# Designing a minibinder against a phage integrase domain

The target is a protein from Moraxella caprae that contains a phage integrase central domain. The sequence used here may be just one domain of it.

Target sequence: MDPLENRDAQKQNELIKRANTLNHFIDEWQTIQHAKNLAPDTYRKQNDNTARIRKSLGHLQITDISPATIIEFVNDIQKTRIYKGIEVKGVLKSILQIAVSRRIINHNPASDLTGTYT

Starting minibinder, 66 residues: SKSSMSEKQLEQFKQNKNDFLSLSEDILQDVKLAKKKGLPPEIIIELLKEMKSNFDNFLKRVEKLQ

Predicted starting complex, target first:
């Protein structure tokens, strides 16, 4: 492979990887939410929920997020914040559904969780 | 500092207040569930400390308006 062609392919692969991070799907989800003209209090709660998701999982490739990954993340929150964990889990499921709809993944890894509070 | 808030400062105060109230409402739901599930009192204390931290942050933001 020509070294110049290899650098272009590597650069394209990095752009694809950044487009498929969870942070990218959180951004798209937030854009969809903002178009709904929801109440200000709803946006405040969504911002808190998405900030928690970004901090822990945002850098991950969407395809690397497994049910086990989600269970560990939610269980850590639910050590003290059972209600918050329920909310965050629901938001994460909705974000991941965008990736399902775009055929990036075939199944929502948040859909059949066990071992978290409901 | 000034004796009264400008219109912009008043709007910023309302935003800071609503942020605090929204975060605290979620903590109160967690207190309710912790009591219903019979979690140890240490969990309730930790939740109340988090609410205090939210209030302290709100207070700091109000102080910056002055």
């Amino acid at each position: 492979m020509d070294p110049l062609e290899n650098r272009d392919a590597q650069k394209q692969n990095e752009l694809i990887k950044r487009a498929n991070t969870l942070n990218h799907f959180i951004d798209e989800w937030q854009t969809i939410q903002h178009a709904k003209n929801l109440a200000p209090d709803t946006y405040r709660k969504q911002n808190d929920n998405t900030a928690r998701i970004r901090k822990s999982l945002g850098h991950l490739q969407i395809t690397d997020i497994s049910p086990a990954t989600i269970i560990e993340f939610v269980n850590d929150i639910q050590k003290t914040r059972i209600y918050k964990g329920i909310e965050v889990k629901g938001v994460l499921k909705s974000i991941l559904q965008i990736a399902v709809s775009r055929r990036i993944i075939n199944h929502n890894p948040a859909s059949d969780l066990t071992g978290t509070y409901t | 500092s000034k004796s009264s808030m400008s219109e912009k400062q008043l709007e910023q105060f309302k935003q800071n207040k609503n942020d605090f109230l929204s975060l605290s409402e979620d903590i109160l739901q967690d207190v309710k569930l912790a009591k219903k599930k019979g979690l140890p009192p240490e969990i309730i204390i930790e939740l109340l400390k988090e609410m205090k931290s939210n209030f302290d942050n709100f207070l700091k933001r109000v102080e910056k308006l002055q």

The site is mostly helical. One stretch of the target presents the charged side chains of D41, R44, K45 and D48. Another runs from K79 to E87 and includes a loop residue, R81, with Y117 in a separate loop nearby. The binder meets this surface with two helices and the loop between them.

All structures and changes in binding here are computed, not measured. Each candidate carries one substitution and is compared with the baseline, the best design so far.

## D30->Y

Binder D30, in helix 1, rests against target R81 and Y83, forms a salt bridge with R81, and hydrogen-bonds to the backbone of I82, Y83 and K84. If it becomes tyrosine, binding is likely to be far poorer.

No reliable pose emerges. A bulky, neutral ring probably cannot replace a small carboxylate that pairs with both an arginine and the backbone.

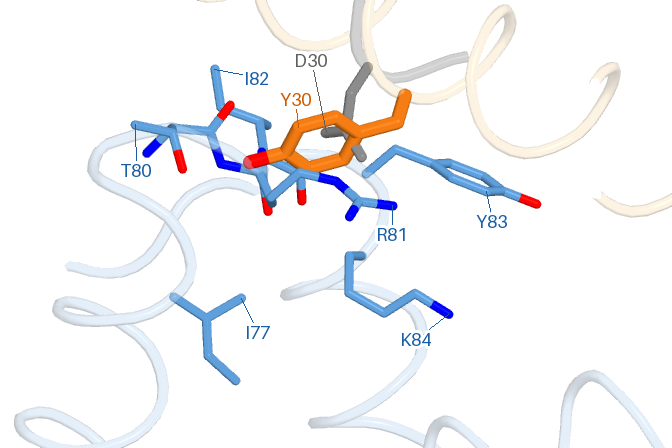
D30->Y laid onto the baseline pose near target R81, I82, Y83 and K84, with the old side chain gray, the new one orange and target residues blue. Throughout, dashed lines are the polar contacts of just the one model drawn; some don't hold up in repeat predictions, and the text doesn't count them.

## E46->Q

Binder E46, in helix 2, only grazes target T80. The glutamine variant is predicted to bind about as well as the baseline, which stays.

Q46 settles against T80, but neither that closer contact nor the missing charge seems to matter much.

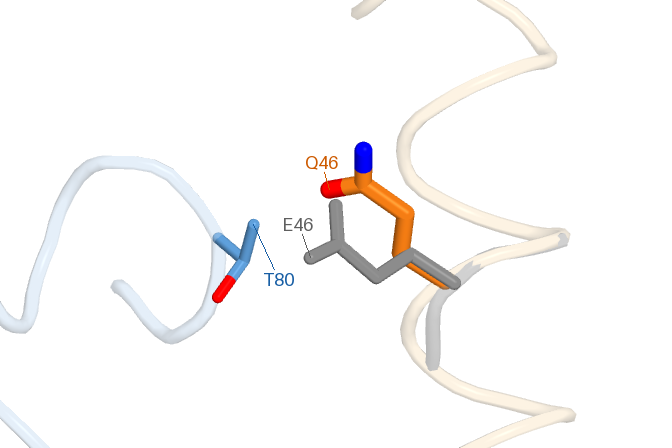
E46->Q beside target T80.

## L47->K

Binder L47, also in helix 2, lies against target R81. With lysine here, the binder is predicted to hold the target far less tightly.

The complex has no dependable pose. A positive charge beside arginine may be unwelcome, as may the loss of a hydrophobic neighbor for its long side chain.

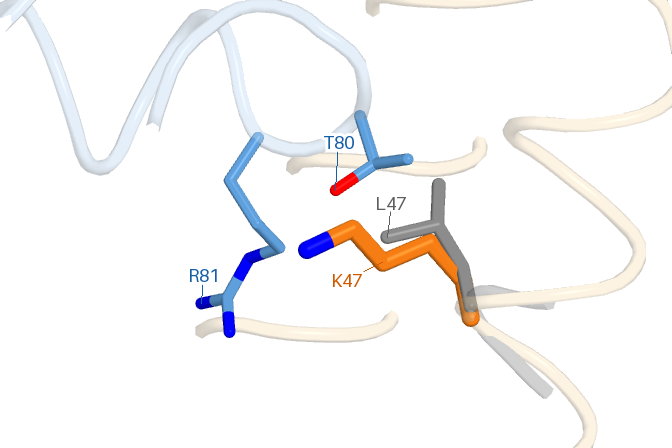
L47->K laid onto the baseline pose near target T80 and R81.

## L47->D

The same binder leucine, next to target R81, now becomes aspartate. After this substitution, a large loss in affinity is expected.

Again the pose is uncertain. Since both charges fare badly, repulsion cannot be the whole story. Leucine's nonpolar bulk probably supports R81, the binder's own fold, or both.

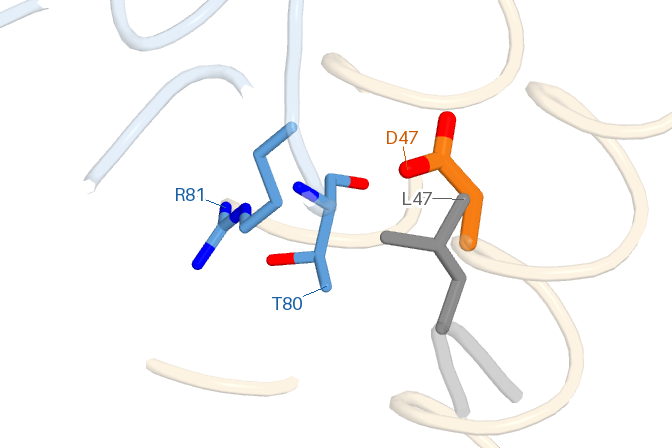
L47->D near target T80 and R81.

## L23->F

Binder L23, in helix 1, makes only glancing contact with target D48. The predicted change in binding with phenylalanine is an increase, and F23 joins the baseline.

The larger ring sits against D48, plausibly filling space that leucine leaves open. Binder D26 also stops crowding the like-charged D48, which may help, although it no longer packs against target K84 and binder S22 no longer packs against target R44.

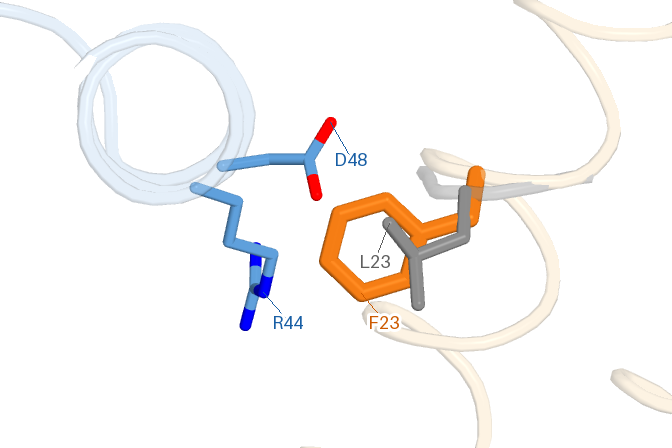
L23->F beside target R44 and D48.

## D26->E

Binder D26, in helix 1, touches target K45 and Y83, forms salt bridges with K45 and K84, and sits near the like-charged E87. If it is lengthened to glutamate, binding is likely to be better. The baseline now carries F23 and E26.

E26 still touches K45 and Y83 and pairs with K84, but loses the K45 salt bridge and lies near both D48 and E87. Its own contacts therefore do not explain the gain. Binder D19 and F23 now pack against target R44, so the longer side chain may let the helix seat better.

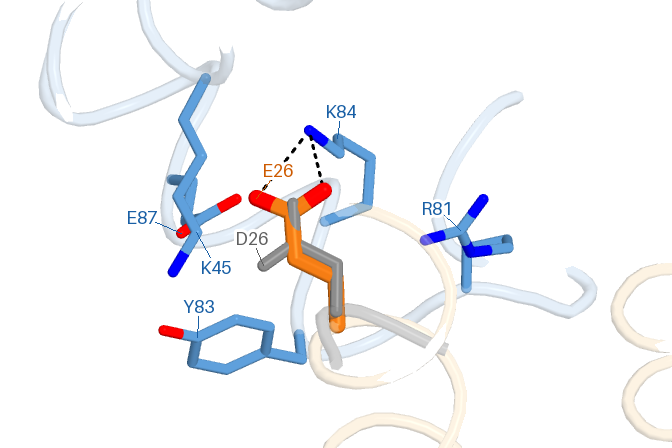
D26->E among target K45, R81, Y83, K84 and E87.

## K37->H

In the baseline, binder K37, late in helix 1, leans on target I82 and Y117. The histidine variant is predicted to be the weaker binder.

H37 keeps both partners, but farther along the helix binder S22, F23 and E25 lose contacts with target D41, R44 and K45, respectively. The shorter, stiffer side chain may shift the helix.

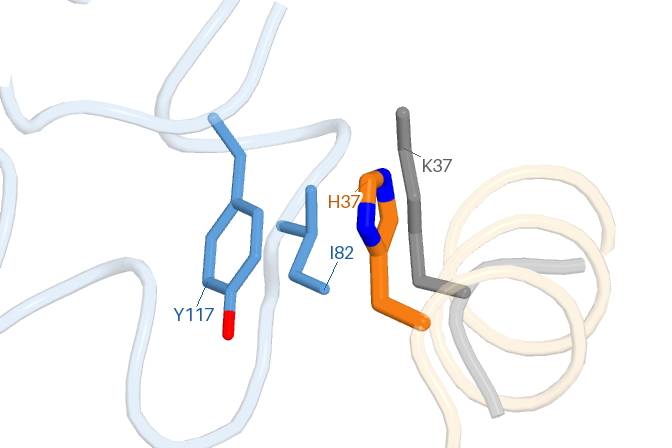
K37->H beside target I82 and Y117.

## D30->M

Binder D30 still pairs with target R81 and the backbone from I82 to K84. With methionine in its place, the modelled binder grips the target much less tightly.

No trustworthy pose is found. Methionine is flexible yet fares as poorly as tyrosine, suggesting that the position needs aspartate's charge and hydrogen bonding, and perhaps its small size.

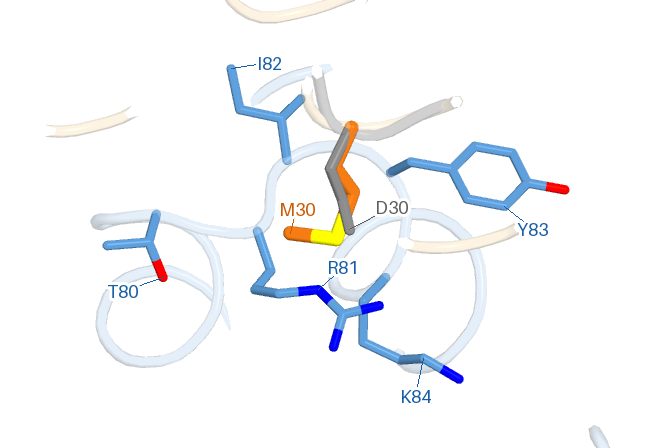
D30->M laid onto the baseline pose near target R81, I82, Y83 and K84.

## N18->D

Binder N18, in helix 1, just brushes target R44. After a switch to aspartate, the computed affinity is about level with the baseline, which is retained.

D18 is no more engaged than asparagine. An opposite charge apparently adds little when it is not placed to form a salt bridge.

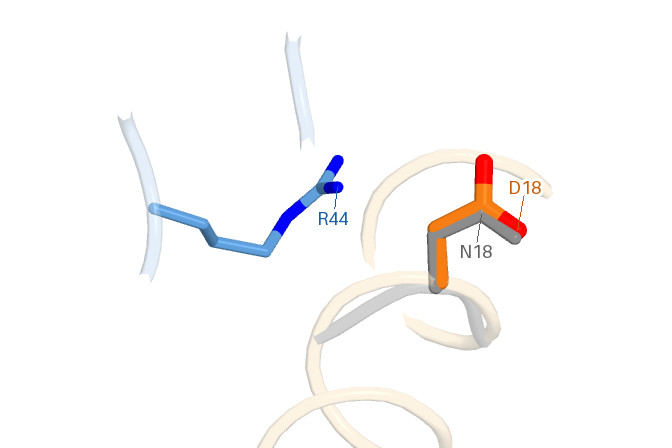
N18->D near target R44.

## L39->H

Binder L39, in the loop between the helices, nestles against target I82. The predicted change in binding with histidine is a decrease.

H39 still touches I82, but a polar ring is probably a poorer match than leucine for that hydrocarbon side chain.

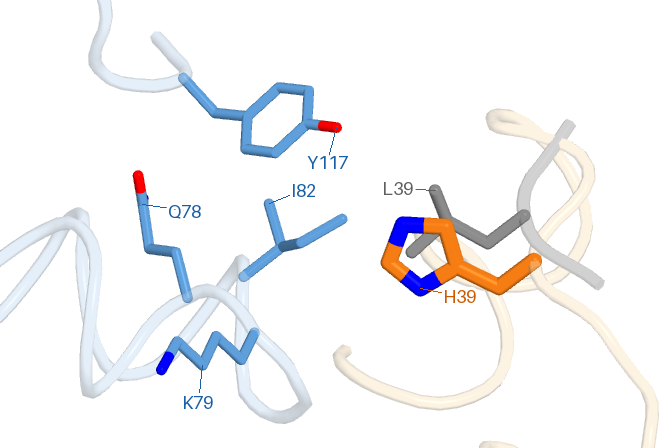
L39->H near target K79, I82 and Y117.

## M51->I

Binder M51, in helix 2, has no persistent contact with the target. If it becomes isoleucine, binding is likely to be comparable, so the baseline keeps methionine.

I51 also stays clear of the target, which fits the result. The salt bridge from binder E25 to target K45 disappears without evident cost.

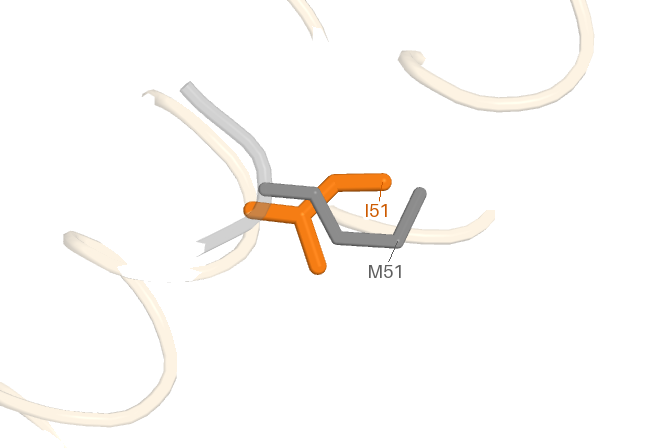
M51->I, with no target residue close enough to be drawn.

## E25->K

Binder E25, in helix 1, forms a salt bridge with target K45 while lying near the like-charged D41. The lysine variant is predicted to bind more weakly than the baseline.

K25 finds no lasting partner, not even D41. Binder E26 gains a salt bridge with target R81 but leaves Y83, and binder F23 lifts off target R44 and D48. Losing the acid may unsettle this part of the helix.

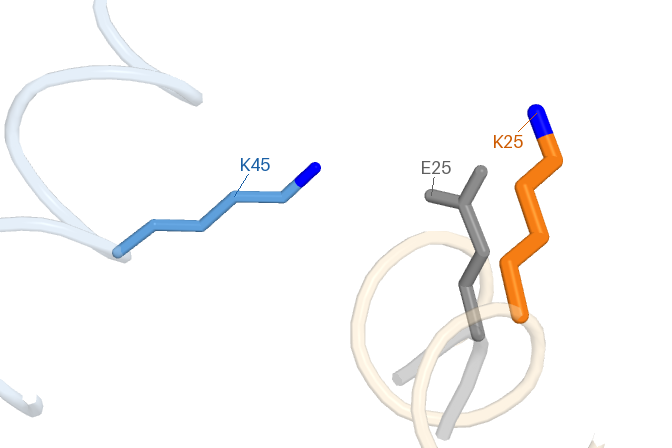
E25->K near target K45.

## D19->N

Binder D19, in helix 1, lies along target R44 and forms a salt bridge with it. With asparagine, the binder appears in the prediction to bind less tightly.

N19 keeps the packing but lacks the ion pair, and the near-identical shape points to charge as the cause. Binder F23 and E25 also lose their contacts with target R44, D48 and K45, which a new bridge from binder E26 to target R81 does not offset.

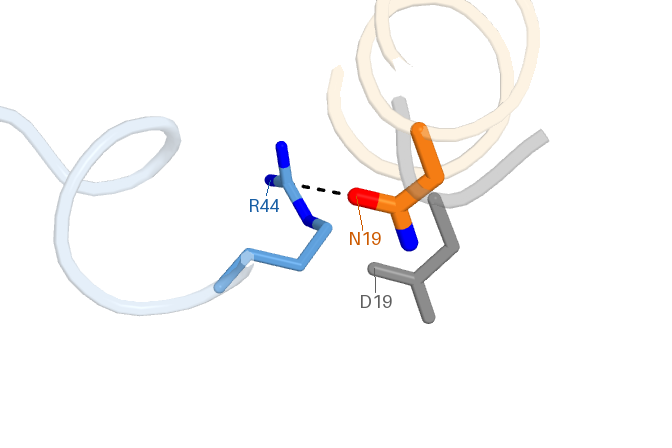
D19->N beside target R44.

## L39->F

Binder L39, the loop's contact with target I82, becomes phenylalanine. After this substitution, affinity is expected to fall well below the baseline.

F39 touches both I82 and Y117, but binder K37 loses Y117, binder E26 loses target Y83, and binder E25 loses its bridge to target K45. Taken with histidine, this suggests that rings fit poorly here, even hydrophobic ones.

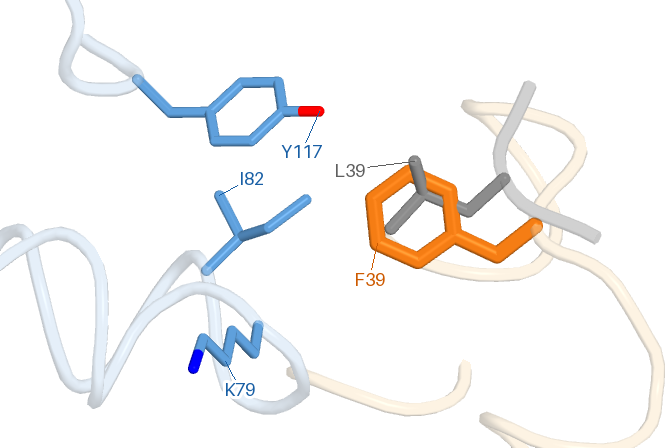
L39->F near target K79, I82 and Y117.

## S22->D

In the baseline, binder S22, in helix 1, hydrogen-bonds to target D41. The predicted change in binding with aspartate is a large decrease.

D22 touches target K45 but puts a negative charge beside D41, and binder E25 loses its bridge to K45. Trading a hydrogen bond for repulsion is the likely cause.

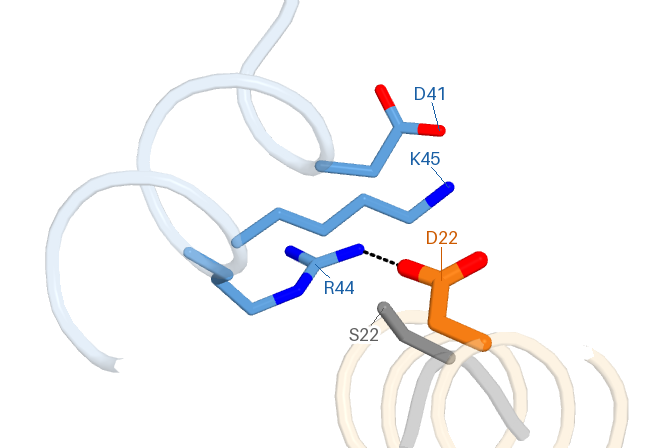
S22->D among target D41, R44 and K45.

## Q29->F

Binder Q29, in helix 1, rests on target Y83. If it becomes phenylalanine, binding is likely to be poorer.

F29 still meets Y83, but binder E26 no longer does. Binder L39 also parts from target I82, and binder E25 loses its bridge to target K45. The rigid ring may displace neighboring contacts.

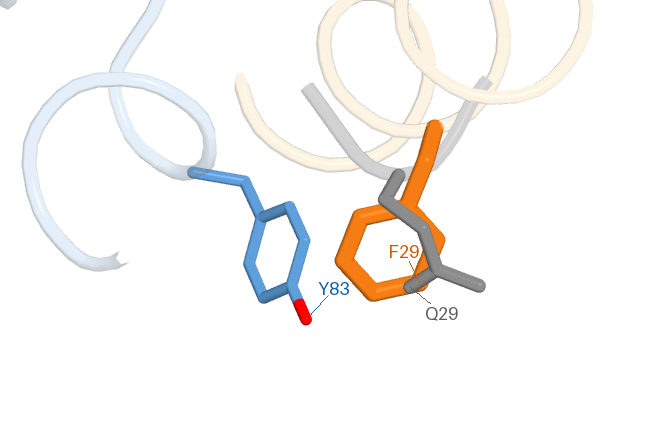
Q29->F beside target Y83.

## E25->M

Binder E25, between target K45 and D41, now becomes an uncharged methionine. This variant is predicted to be weaker than the baseline.

Like lysine, M25 makes no stable contact, and binder F23 leaves target R44 and D48 while binder E26 bridges to target R81. The shared pattern implicates the loss of glutamate more than lysine's charge. The K45 bridge alone may not explain it, since M51->I loses that bridge with little effect.

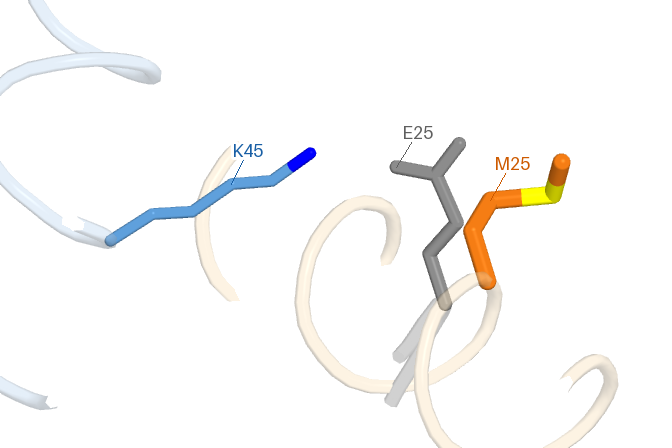
E25->M near target K45.

## The resulting design

The best design carries L23->F and D26->E. It is predicted to bind far better than the starting minibinder, and its interface is modelled with confidence.

Final sequence: SKSSMSEKQLEQFKQNKNDFLSFSEEILQDVKLAKKKGLPPEIIIELLKEMKSNFDNFLKRVEKLQ

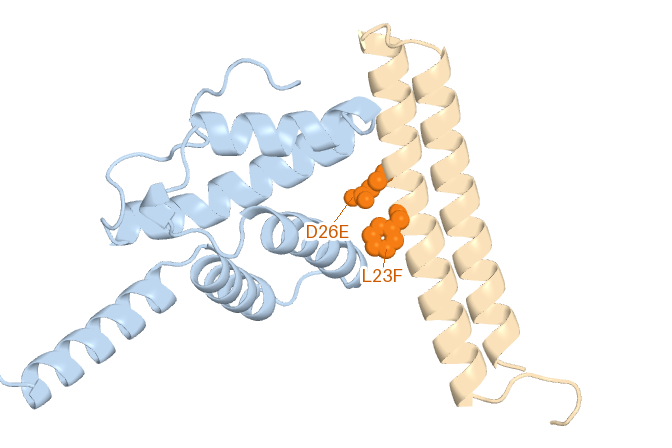
The final complex, with the target pale blue, the binder pale orange and side chains that differ from the start as orange spheres.

## What this target wants

The predictions favor acidic side chains placed directly against the target's basic ones. Binder D30 appears central, engaging target R81 and the backbone from I82 to K84. Binder D19 pairs with target R44, E25 with target K45, and E26 with target K84, where glutamate does better than aspartate. Binder E50 also pairs with target R81, though it is never varied.

Around these charges, the models prefer a close fit. On the binder, that means phenylalanine at 23 against target R44 and D48, serine at 22 for target D41, and leucines at 39 and 47 for target I82 and R81. Flexible Q29 and K37 on the binder suit target Y83 and Y117. Binder positions 18, 46 and 51 tolerate the conservative substitutions tried.

The predictions argue against removing the binder's acids at 19, 25 or 30, adding an acid at 22, placing either charge at 47, or putting rings at 29, 37 or 39.